User: This site mixes exposed hydrophobic side chains with serines, backbone groups and positive charges, so a binder has to cover greasy patches while leaving polar groups with partners or access to water. The target is an HTH araC/xylS-type domain-containing protein from an unclassified Paenibacillus, and the design is a 90-residue minibinder.

Target sequence: MIRKINDLIHKEYANPNLSLNWIADELDMSSIYLSRVYKQQTLAAIVDVINNVRMERAKEFLLNTDWPIVDIAVKSGYTSSSYFHRMFKKSFSVTPSDYRKMNLG

Starting binder: GPEDDDEAEDDEAEDDEAAEAQDEAEEAFAEMLFELFELLLQGENVPEVAAFFAQMVENGGDEFLKHMNELDRKFFELLKKKLEEQQQNQ

Modelled complex:
Amino acid sequence: MIRKINDLIHKEYANPNLSLNWIADELDMSSIYLSRVYKQQTLAAIVDVINNVRMERAKEFLLNTDWPIVDIAVKSGYTSSSYFHRMFKKSFSVTPSDYRKMNLG
Amino acid sequence: GPEDDDEAEDDEAEDDEAAEAQDEAEEAFAEMLFELFELLLQGENVPEVAAFFAQMVENGGDEFLKHMNELDRKFFELLKKKLEEQQQNQ
């Protein structure tokens, strides 16, 4: 079950509707049960795992593409570039632009 | 450059923030319902569990059910029925 949830998160991270309830509906399971079992086995909330996957994918896009930062935000599952910037900086202690420059230049 | 990263907050940032908060609240609600179910299975402290459930419903906690699937709504109804049965057996 945990593997199925993780595979779905890695497949669907760019979908802004990805959530506990979305995953539960997709797997035809109770969200109440999924949330409990996932947290017990992984020690992480599904909402936090989704955010972590999105942020790791954003790093990959910054290094492997020349996409504008606003497009990377959308491709990472965010609707707001400014929110994306805040979350990226919170996660990695640098801005997306600075991360790209430090690792490409 | 650094100037490309200096974005002013916009209305869409508020929407993303609200969506994140809603997702966190939905997950907390699901966890709370499972905890209530576990307490009911033990059969202890039934009046306290009933009061907490009634207060949660009165405060609009069941509003989260509209964003959940049919299995979750069935779970909620079973929780209600089980609680009513245990109060009658006191």
């Amino acid at each position: 079950m945990i593997r199925k949830i993780n595979d779905l998160i890695h497949k669907e991270y760019a979908n802004p509707n990805l959530s506990l309830n979305w995953i539960a509906d997709e797997l035809d399971m109770s969200s109440i049960y999924l949330s409990r079992v996932y947290k017990q086995q992984t020690l992480a909330a599904i909402v936090d795992v989704i955010n972590n996957v999105r942020m790791e994918r954003a790093k990959e896009f910054l290094l492997n593409t020349d996409w504008p930062i606003v497009d990377i935000a959308v491709k990472s599952g965010y609707t707001s570039s400014s929110y994306f910037h805040r979350m990226f900086k919170k996660s990695f202690s640098v801005t997306p632009s600075d991360y790209r420059k430090m690792n490409l230049g | 450059g650094p100037e490309d990263d200096d974005e002013a907050e916009d209305d869409e940032a508020e929407d993303d923030e609200a969506a994140e908060a809603q997702d966190e609240a939905e997950e907390a609600f699901a966890e709370m319902l499972f905890e209530l179910f576990e307490l009911l299975l033990q059969g202890e402290n039934v009046p306290e569990v009933a009061a907490f459930f009634a207060q949660m419903v009165e405060n609009g906690g069941d509003e989260f059910l509209k964003h959940m699937n049919e299995l979750d709504r069935k779970f909620f109804e079973l929780l209600k029925k089980k609680l009513e049965e245990q109060q009658q057996n006191q």

How do the two meet?

Reply: Every structure and binding effect here is a computed prediction, not an experimental finding. The binder's long second helix runs from target Ser80 and Tyr83, past Val47, to Ile32 and Arg36. Its fifth helix and the preceding loop meet target Met29 through Ile32. All substitutions are in the binder, and each variant is compared with the baseline, the best design so far.

User: Does the Glu31→Leu variant weaken or strengthen association with the target?

Reply: It is predicted to strengthen it greatly. In helix 2, Glu31 forms a salt bridge with target Lys39, whereas leucine rests against target Ser35. Elsewhere, binder Asp5 loses its hydrogen bond to target His85. Leucine plausibly covers this surface without the cost of stripping water from a charge. Leu31 joins the baseline.

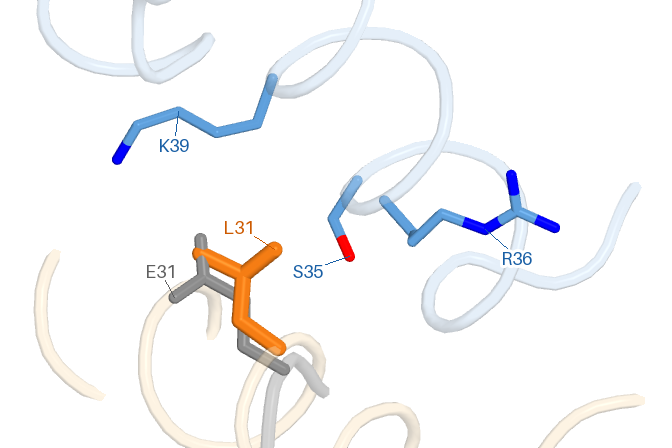
Glu31→Leu, with the old side chain gray, the new one orange, and target Ser35, Arg36 and Lys39 blue. Here and below, any dashes link polar atoms that lie close in one sampled model; a bond that most other predictions lack is treated as absent in the text.

User: Give me a call on Leu71→His: keep, cut, or indifferent?

Reply: Cut; predicted binding worsens sharply. Leu71, in helix 5, lies against target Met29 and Ser30. Histidine retains those contacts and adds hydrogen bonding to target Asp28, but binder His67 and Met68 lose hold of target Asn21 and Ile32, respectively. The new polar contacts seem to come at the neighbors' expense.

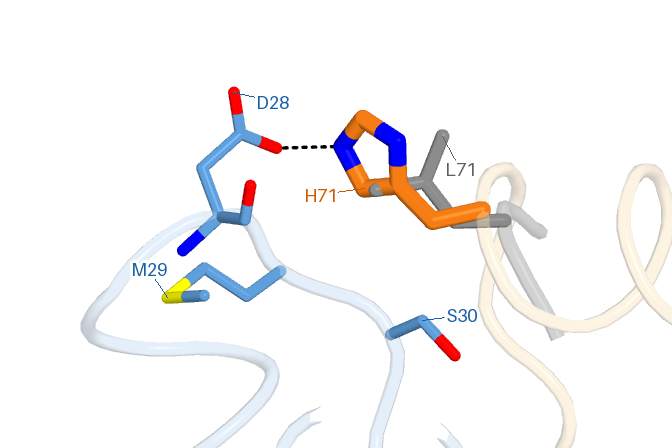
Leu71→His beside target Asp28, Met29 and Ser30.

User: Report the expected binding outcome of Asp72→Asn relative to the baseline.

Reply: Likely much impaired. Asp72, in helix 5, hydrogen-bonds to target Ser30 and Ser31 and to the backbone of Ser31 and Ile32. With asparagine, no reliable bound arrangement emerges. The side chains are similar in size, which suggests that this cluster of donors needs a charged acceptor.

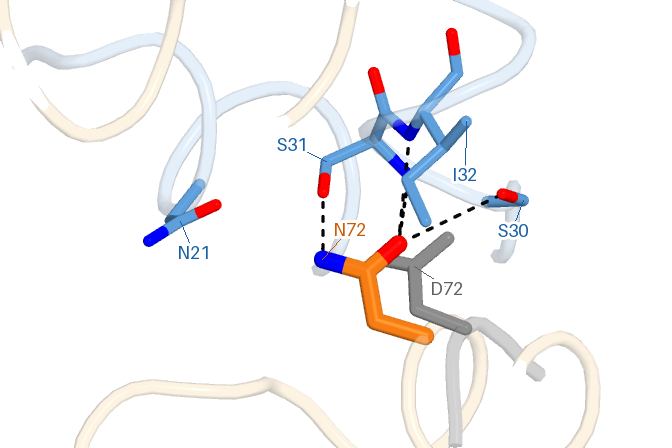
Asp72→Asn with target Asn21, Ser30, Ser31 and Ile32.

User: Does Leu31→Ser/Phe34→Trp weaken or strengthen association?

Reply: It weakens it greatly in the prediction. In the baseline, Leu31 meets target Ser35, and Phe34, a turn further along, covers target Ile32 and Arg36. The variant cannot be placed with confidence. Lost nonpolar coverage or the larger ring could be responsible, and the pair does not separate them.

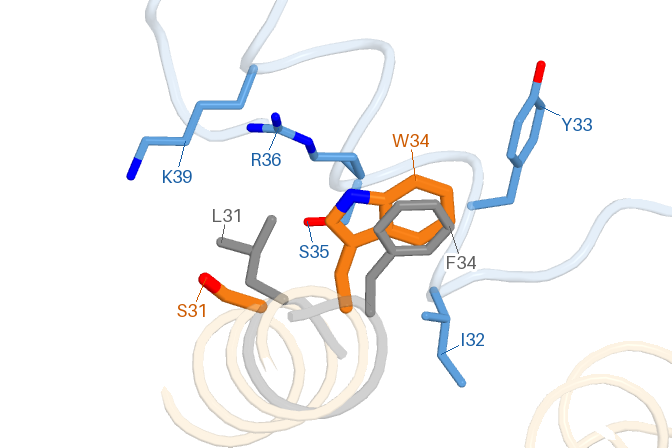
Leu31→Ser/Phe34→Trp with target Ile32, Tyr33, Ser35, Arg36 and Lys39.

User: Keep, cut, or indifferent on Ala13→Ser?

Reply: Cut; modelled binding worsens. Early in helix 2, the backbone of Ala13 hydrogen-bonds to target Ser80. Serine only grazes target Ser80 and Ser82, and binder Glu17 comes off target Tyr83. The added hydroxyl may disturb how this end of the helix sits.

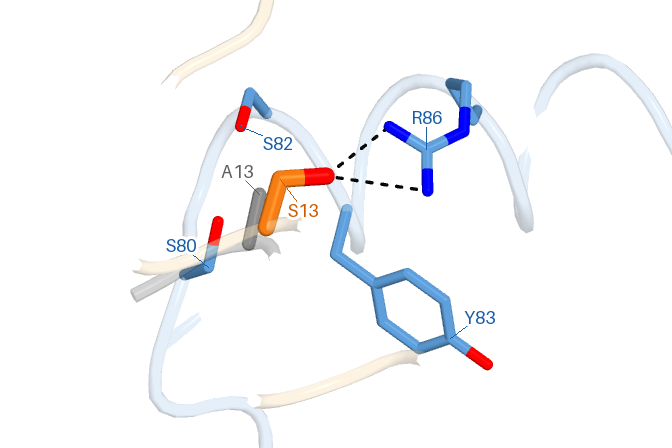
Ala13→Ser near target Ser80, Ser82, Tyr83 and Arg86.

User: What binding outcome is expected for Leu31→His?

Reply: Likely far below the baseline. Leucine contacts target Ser35, while the histidine variant's placement is too uncertain to assign contacts. A flat, polar ring is probably a poor replacement for an aliphatic side chain here.

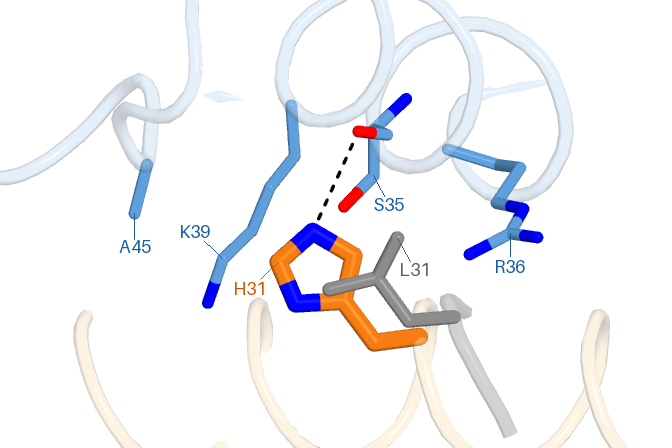
Leu31→His with target Ser35, Arg36, Lys39 and Ala45.

User: Is association weaker or stronger with Glu7→Asp/Leu71→His?

Reply: Much weaker, as computed. Glu7 sits in a loop with no steady target partner, and Leu71 contacts target Met29 and Ser30. The variant has no dependable bound structure. Since Leu71→His is very damaging alone, it could account for this result.

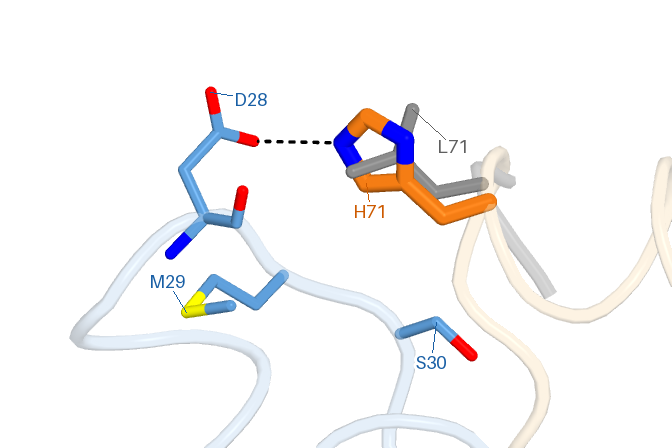
The Leu71→His substitution near target Asp28, Met29 and Ser30.

User: What is the call on Ala30→Phe?

Reply: Cut; predicted binding falls steeply. Ala30, in helix 2, sits against target Ile32, and phenylalanine leaves the binder without a convincing placement. Where a methyl group fits, a ring may hold the helix away from the target.

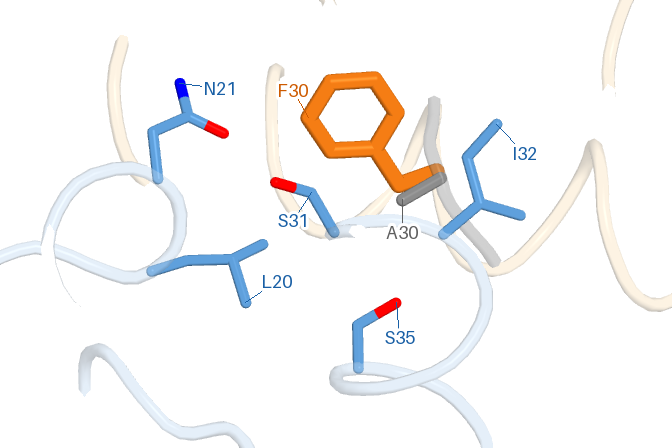
Ala30→Phe among target Leu20, Asn21, Ser31, Ile32 and Ser35.

User: Report the expected outcome of Glu3→Thr.

Reply: Likely comparable to the baseline. Glu3, in helix 1, only brushes target Lys101, and threonine finds no lasting contact. There seems little to gain or lose at this edge, and Glu3 stays.

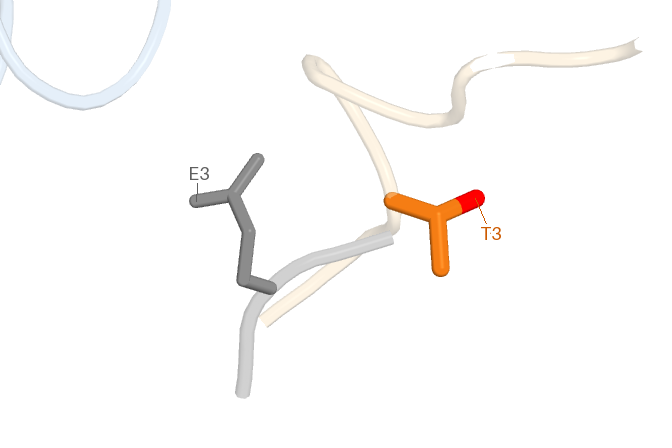
Glu3→Thr, with the old binder laid onto the new pose and no target residue close enough to draw.

User: Does Ala30→Tyr weaken or strengthen association?

Reply: It is predicted to weaken it severely. Tyrosine keeps alanine's contact with target Ile32 and also reaches target Leu20 and Ser31. However, binder His67 loses its backbone hydrogen bond to target Asn21, and binder Met68 leaves target Ile32. The ring appears to wedge another part of the binder away.

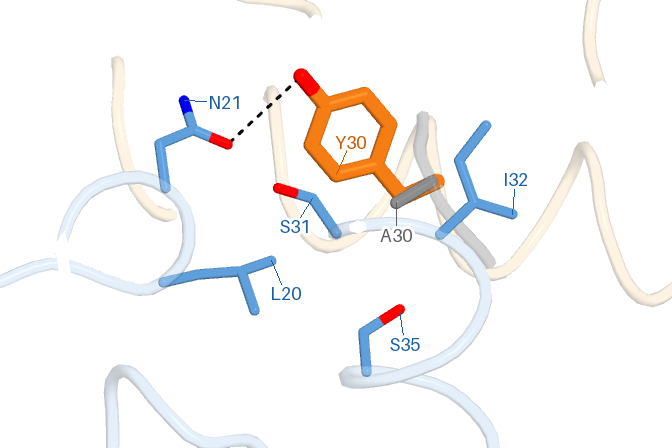
Ala30→Tyr among target Leu20, Asn21, Ser31, Ile32 and Ser35.

User: Give me a call on Leu33→Val.

Reply: Cut; computed binding worsens. Both side chains touch target Ile32 from helix 2, so the contacts do not explain the loss. Valine's shorter reach and lower helix propensity are possible causes.

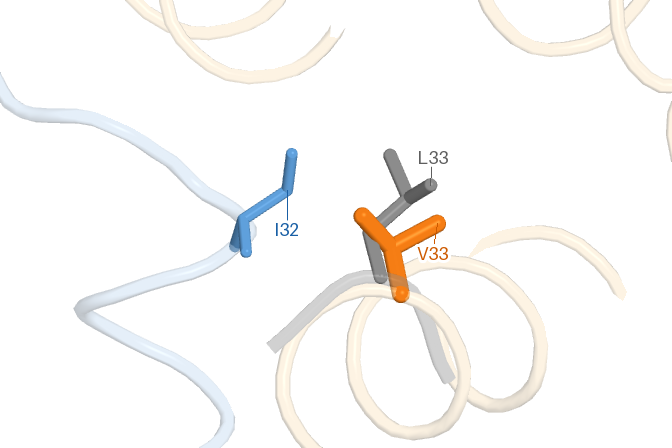
Leu33→Val beside target Ile32.

User: How is Glu26→Leu expected to compare with the baseline?

Reply: Binding is likely much impaired. Glu26, in helix 2, hydrogen-bonds to target Asn21, which leucine merely skims. A hydrocarbon side chain cannot hydrogen-bond to that amide, which may be why the exchange that helps at binder position 31 hurts here.

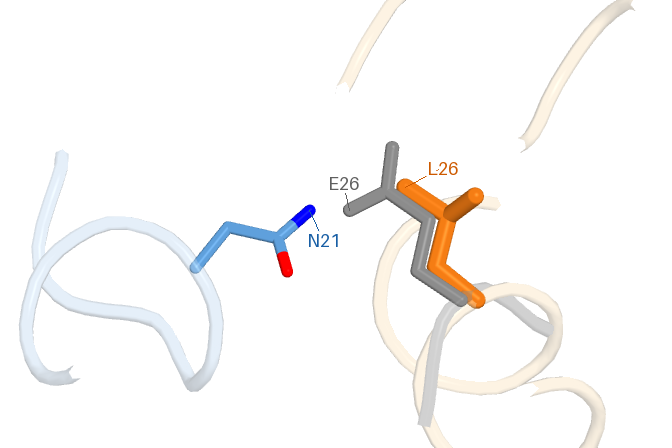
Glu26→Leu beside target Asn21.

User: Does Glu12→Ala/Glu17→Ala weaken or strengthen association?

Reply: Neither, by prediction, so the baseline stands. Early in helix 2, Glu12 lightly touches target Thr79 and Ser80, while Ala12 settles against Ser80. Ala17 preserves contact with target Tyr83 but gives up the salt bridge to target Arg86. That bridge may be dispensable, unless the substitutions offset each other.

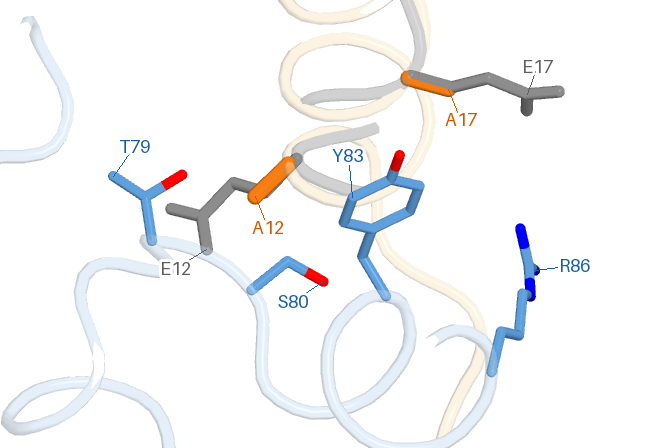
Glu12→Ala/Glu17→Ala with target Thr79, Ser80, Tyr83 and Arg86.

User: Keep, cut, or indifferent on Glu20→Phe/Phe34→Tyr?

Reply: Indifferent; predicted binding is flat. In helix 2, position 20 trades hydrogen bonds to target Asn51 and Tyr83 for nonpolar contact with target Val47. Tyr34, like phenylalanine, covers target Ile32 and Arg36, and binder Asp6 gains contacts with target His85 and Ser97. Neither substitution is carried forward.

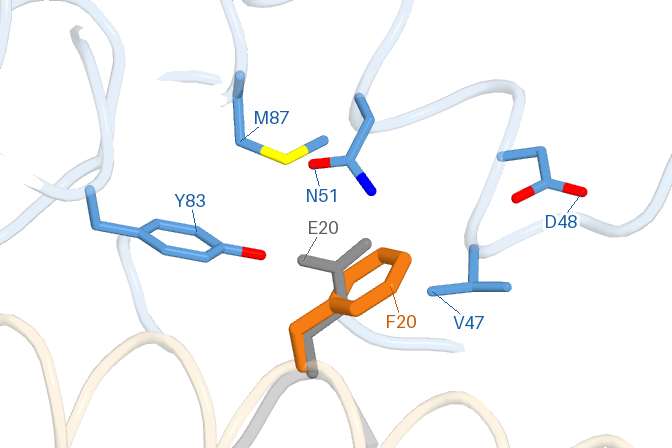
Glu20→Phe with target Val47, Asp48, Asn51, Tyr83 and Met87.

User: Report the expected outcome of Phe34→Tyr alone.

Reply: Likely impaired. Either ring lies on target Ile32 and Arg36, so the contacts offer no explanation, though the hydroxyl may be costly to bury. This suggests that Glu20→Phe compensates for tyrosine in the paired variant.

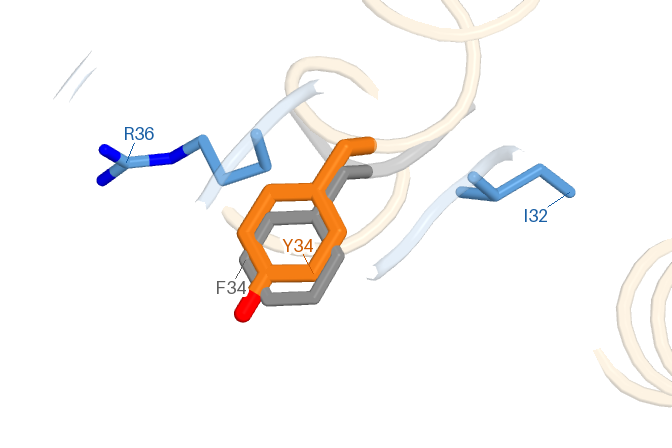
Phe34→Tyr beside target Ile32 and Arg36.

User: Does Leu71→Asn weaken or strengthen association?

Reply: It greatly weakens modelled association. Leucine lies against target Met29 and Ser30, while asparagine yields no trustworthy complex. Together with the histidine result, this points to a need for nonpolar packing here.

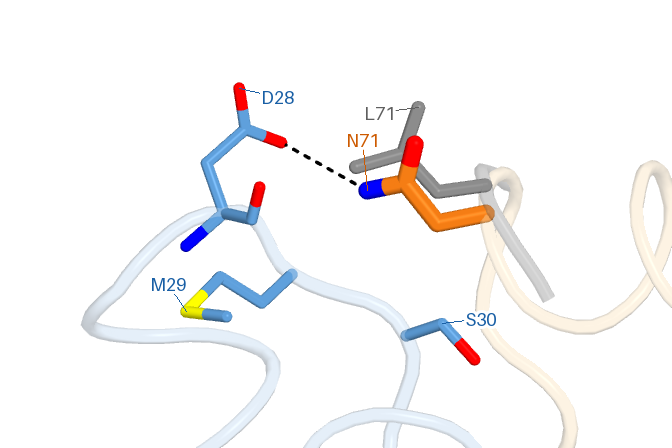
Leu71→Asn with target Asp28, Met29 and Ser30.

User: What is the call on Asp72→Leu?

Reply: Cut; predicted binding worsens drastically. The variant's position on the target is unresolved, but a leucine side chain cannot reproduce aspartate's hydrogen bonds to target Ser30, Ser31 and Ile32. With both an amide and a hydrocarbon faring badly, the carboxylate itself appears to matter.

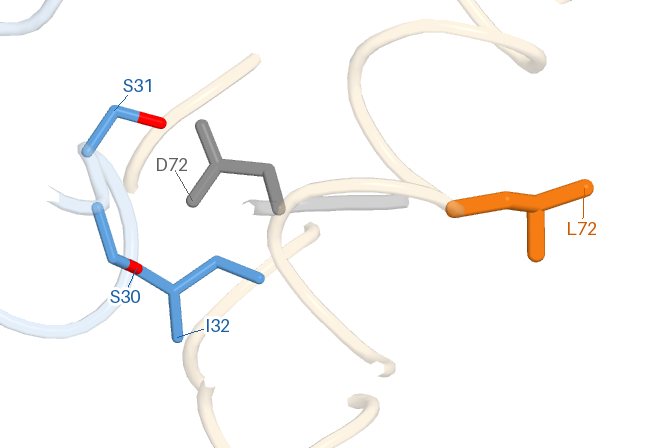
Asp72→Leu, with the variant laid onto the earlier design's pose, beside target Ser30, Ser31 and Ile32.

User: Report the expected outcome of Glu7→Asp/Glu20→Gln.

Reply: Likely improved, and both substitutions enter the baseline. Asp7 grazes target Ser82, where Glu7 has no steady partner. Gln20 exchanges glutamate's hydrogen bonds to target Asn51 and Tyr83 for glancing contact with those residues and Val47. Binder Leu31 also reaches target Lys39, but it does so in some losing variants too. The contacts do not clearly explain the gain, and neither substitution can be credited alone.

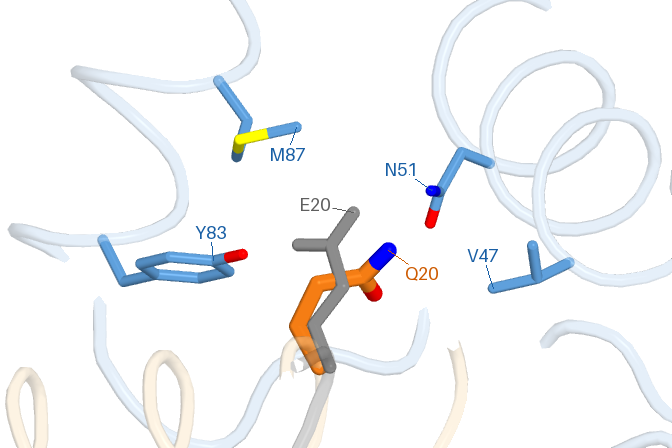
Glu20→Gln with target Val47, Asn51, Tyr83 and Met87.

User: On this baseline, does Ala30→Phe weaken or strengthen association?

Reply: It is predicted to weaken it greatly. The ring adds target Leu20 and Ser31 to alanine's contact with Ile32. Meanwhile, binder Leu33 and Met68 come off target Ile32, and binder His67 loses its hydrogen bond to target Asn21. As with tyrosine, bulk seems to displace the surrounding interface.

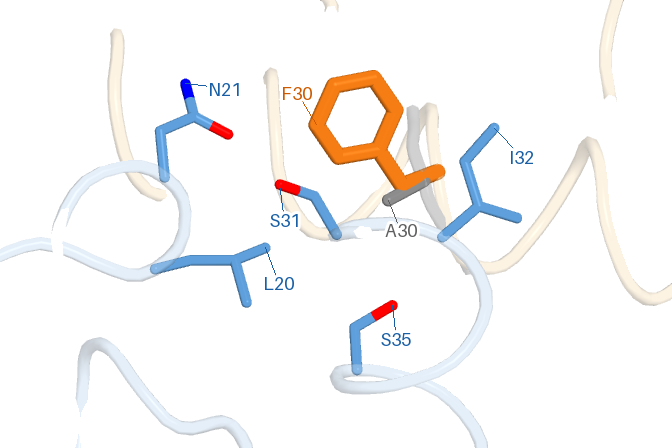
Ala30→Phe with target Leu20, Asn21, Ser31, Ile32 and Ser35.

User: Which design is best overall?

Reply: The one carrying Glu7→Asp/Glu20→Gln/Glu31→Leu. It is predicted to bind far better than the starting design, and its interface is modelled with confidence.

Final binder: GPEDDDDAEDDEAEDDEAAQAQDEAEEAFALMLFELFELLLQGENVPEVAAFFAQMVENGGDEFLKHMNELDRKFFELLKKKLEEQQQNQ

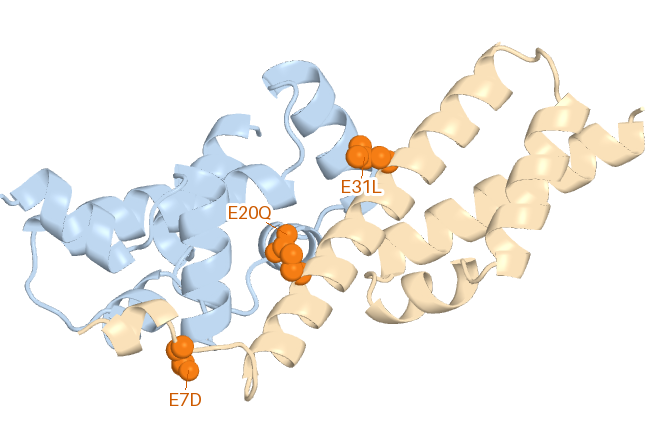
The whole final complex, with the target pale blue, the binder pale orange, and side chains that differ from the start as orange spheres.

User: What does this target want from a binder?

Reply: The predictions favor a close nonpolar fit around target Ile32, with small Ala30, Leu33 and Phe34 from the binder. Binder Met68 and Phe75 also line that patch, though no variant probes them. Leucine is favored at binder position 31, against target Ser35 and Lys39, and at 71, against target Met29 and Ser30.

Beside that packing, they favor specific polar partners: the binder's Asp72 carboxylate for target Ser30 through Ile32, and its Glu26 for target Asn21. Binder Asp16 and Glu27 hydrogen-bond to the target backbone, but their importance is untested. Alanine is preferred to serine at binder position 13, and Asp7 and Gln20 are favored as a pair. Position 3 tolerates threonine, and 12 and 17 together tolerate alanine.

In the binder, the predictions argue against aromatic bulk at 30, polar residues at 31 or 71, valine at 33, tyrosine alone at 34, leucine at 26 and loss of the carboxylate at 72. They also disfavor added contacts that cost neighboring residues their hold on the target.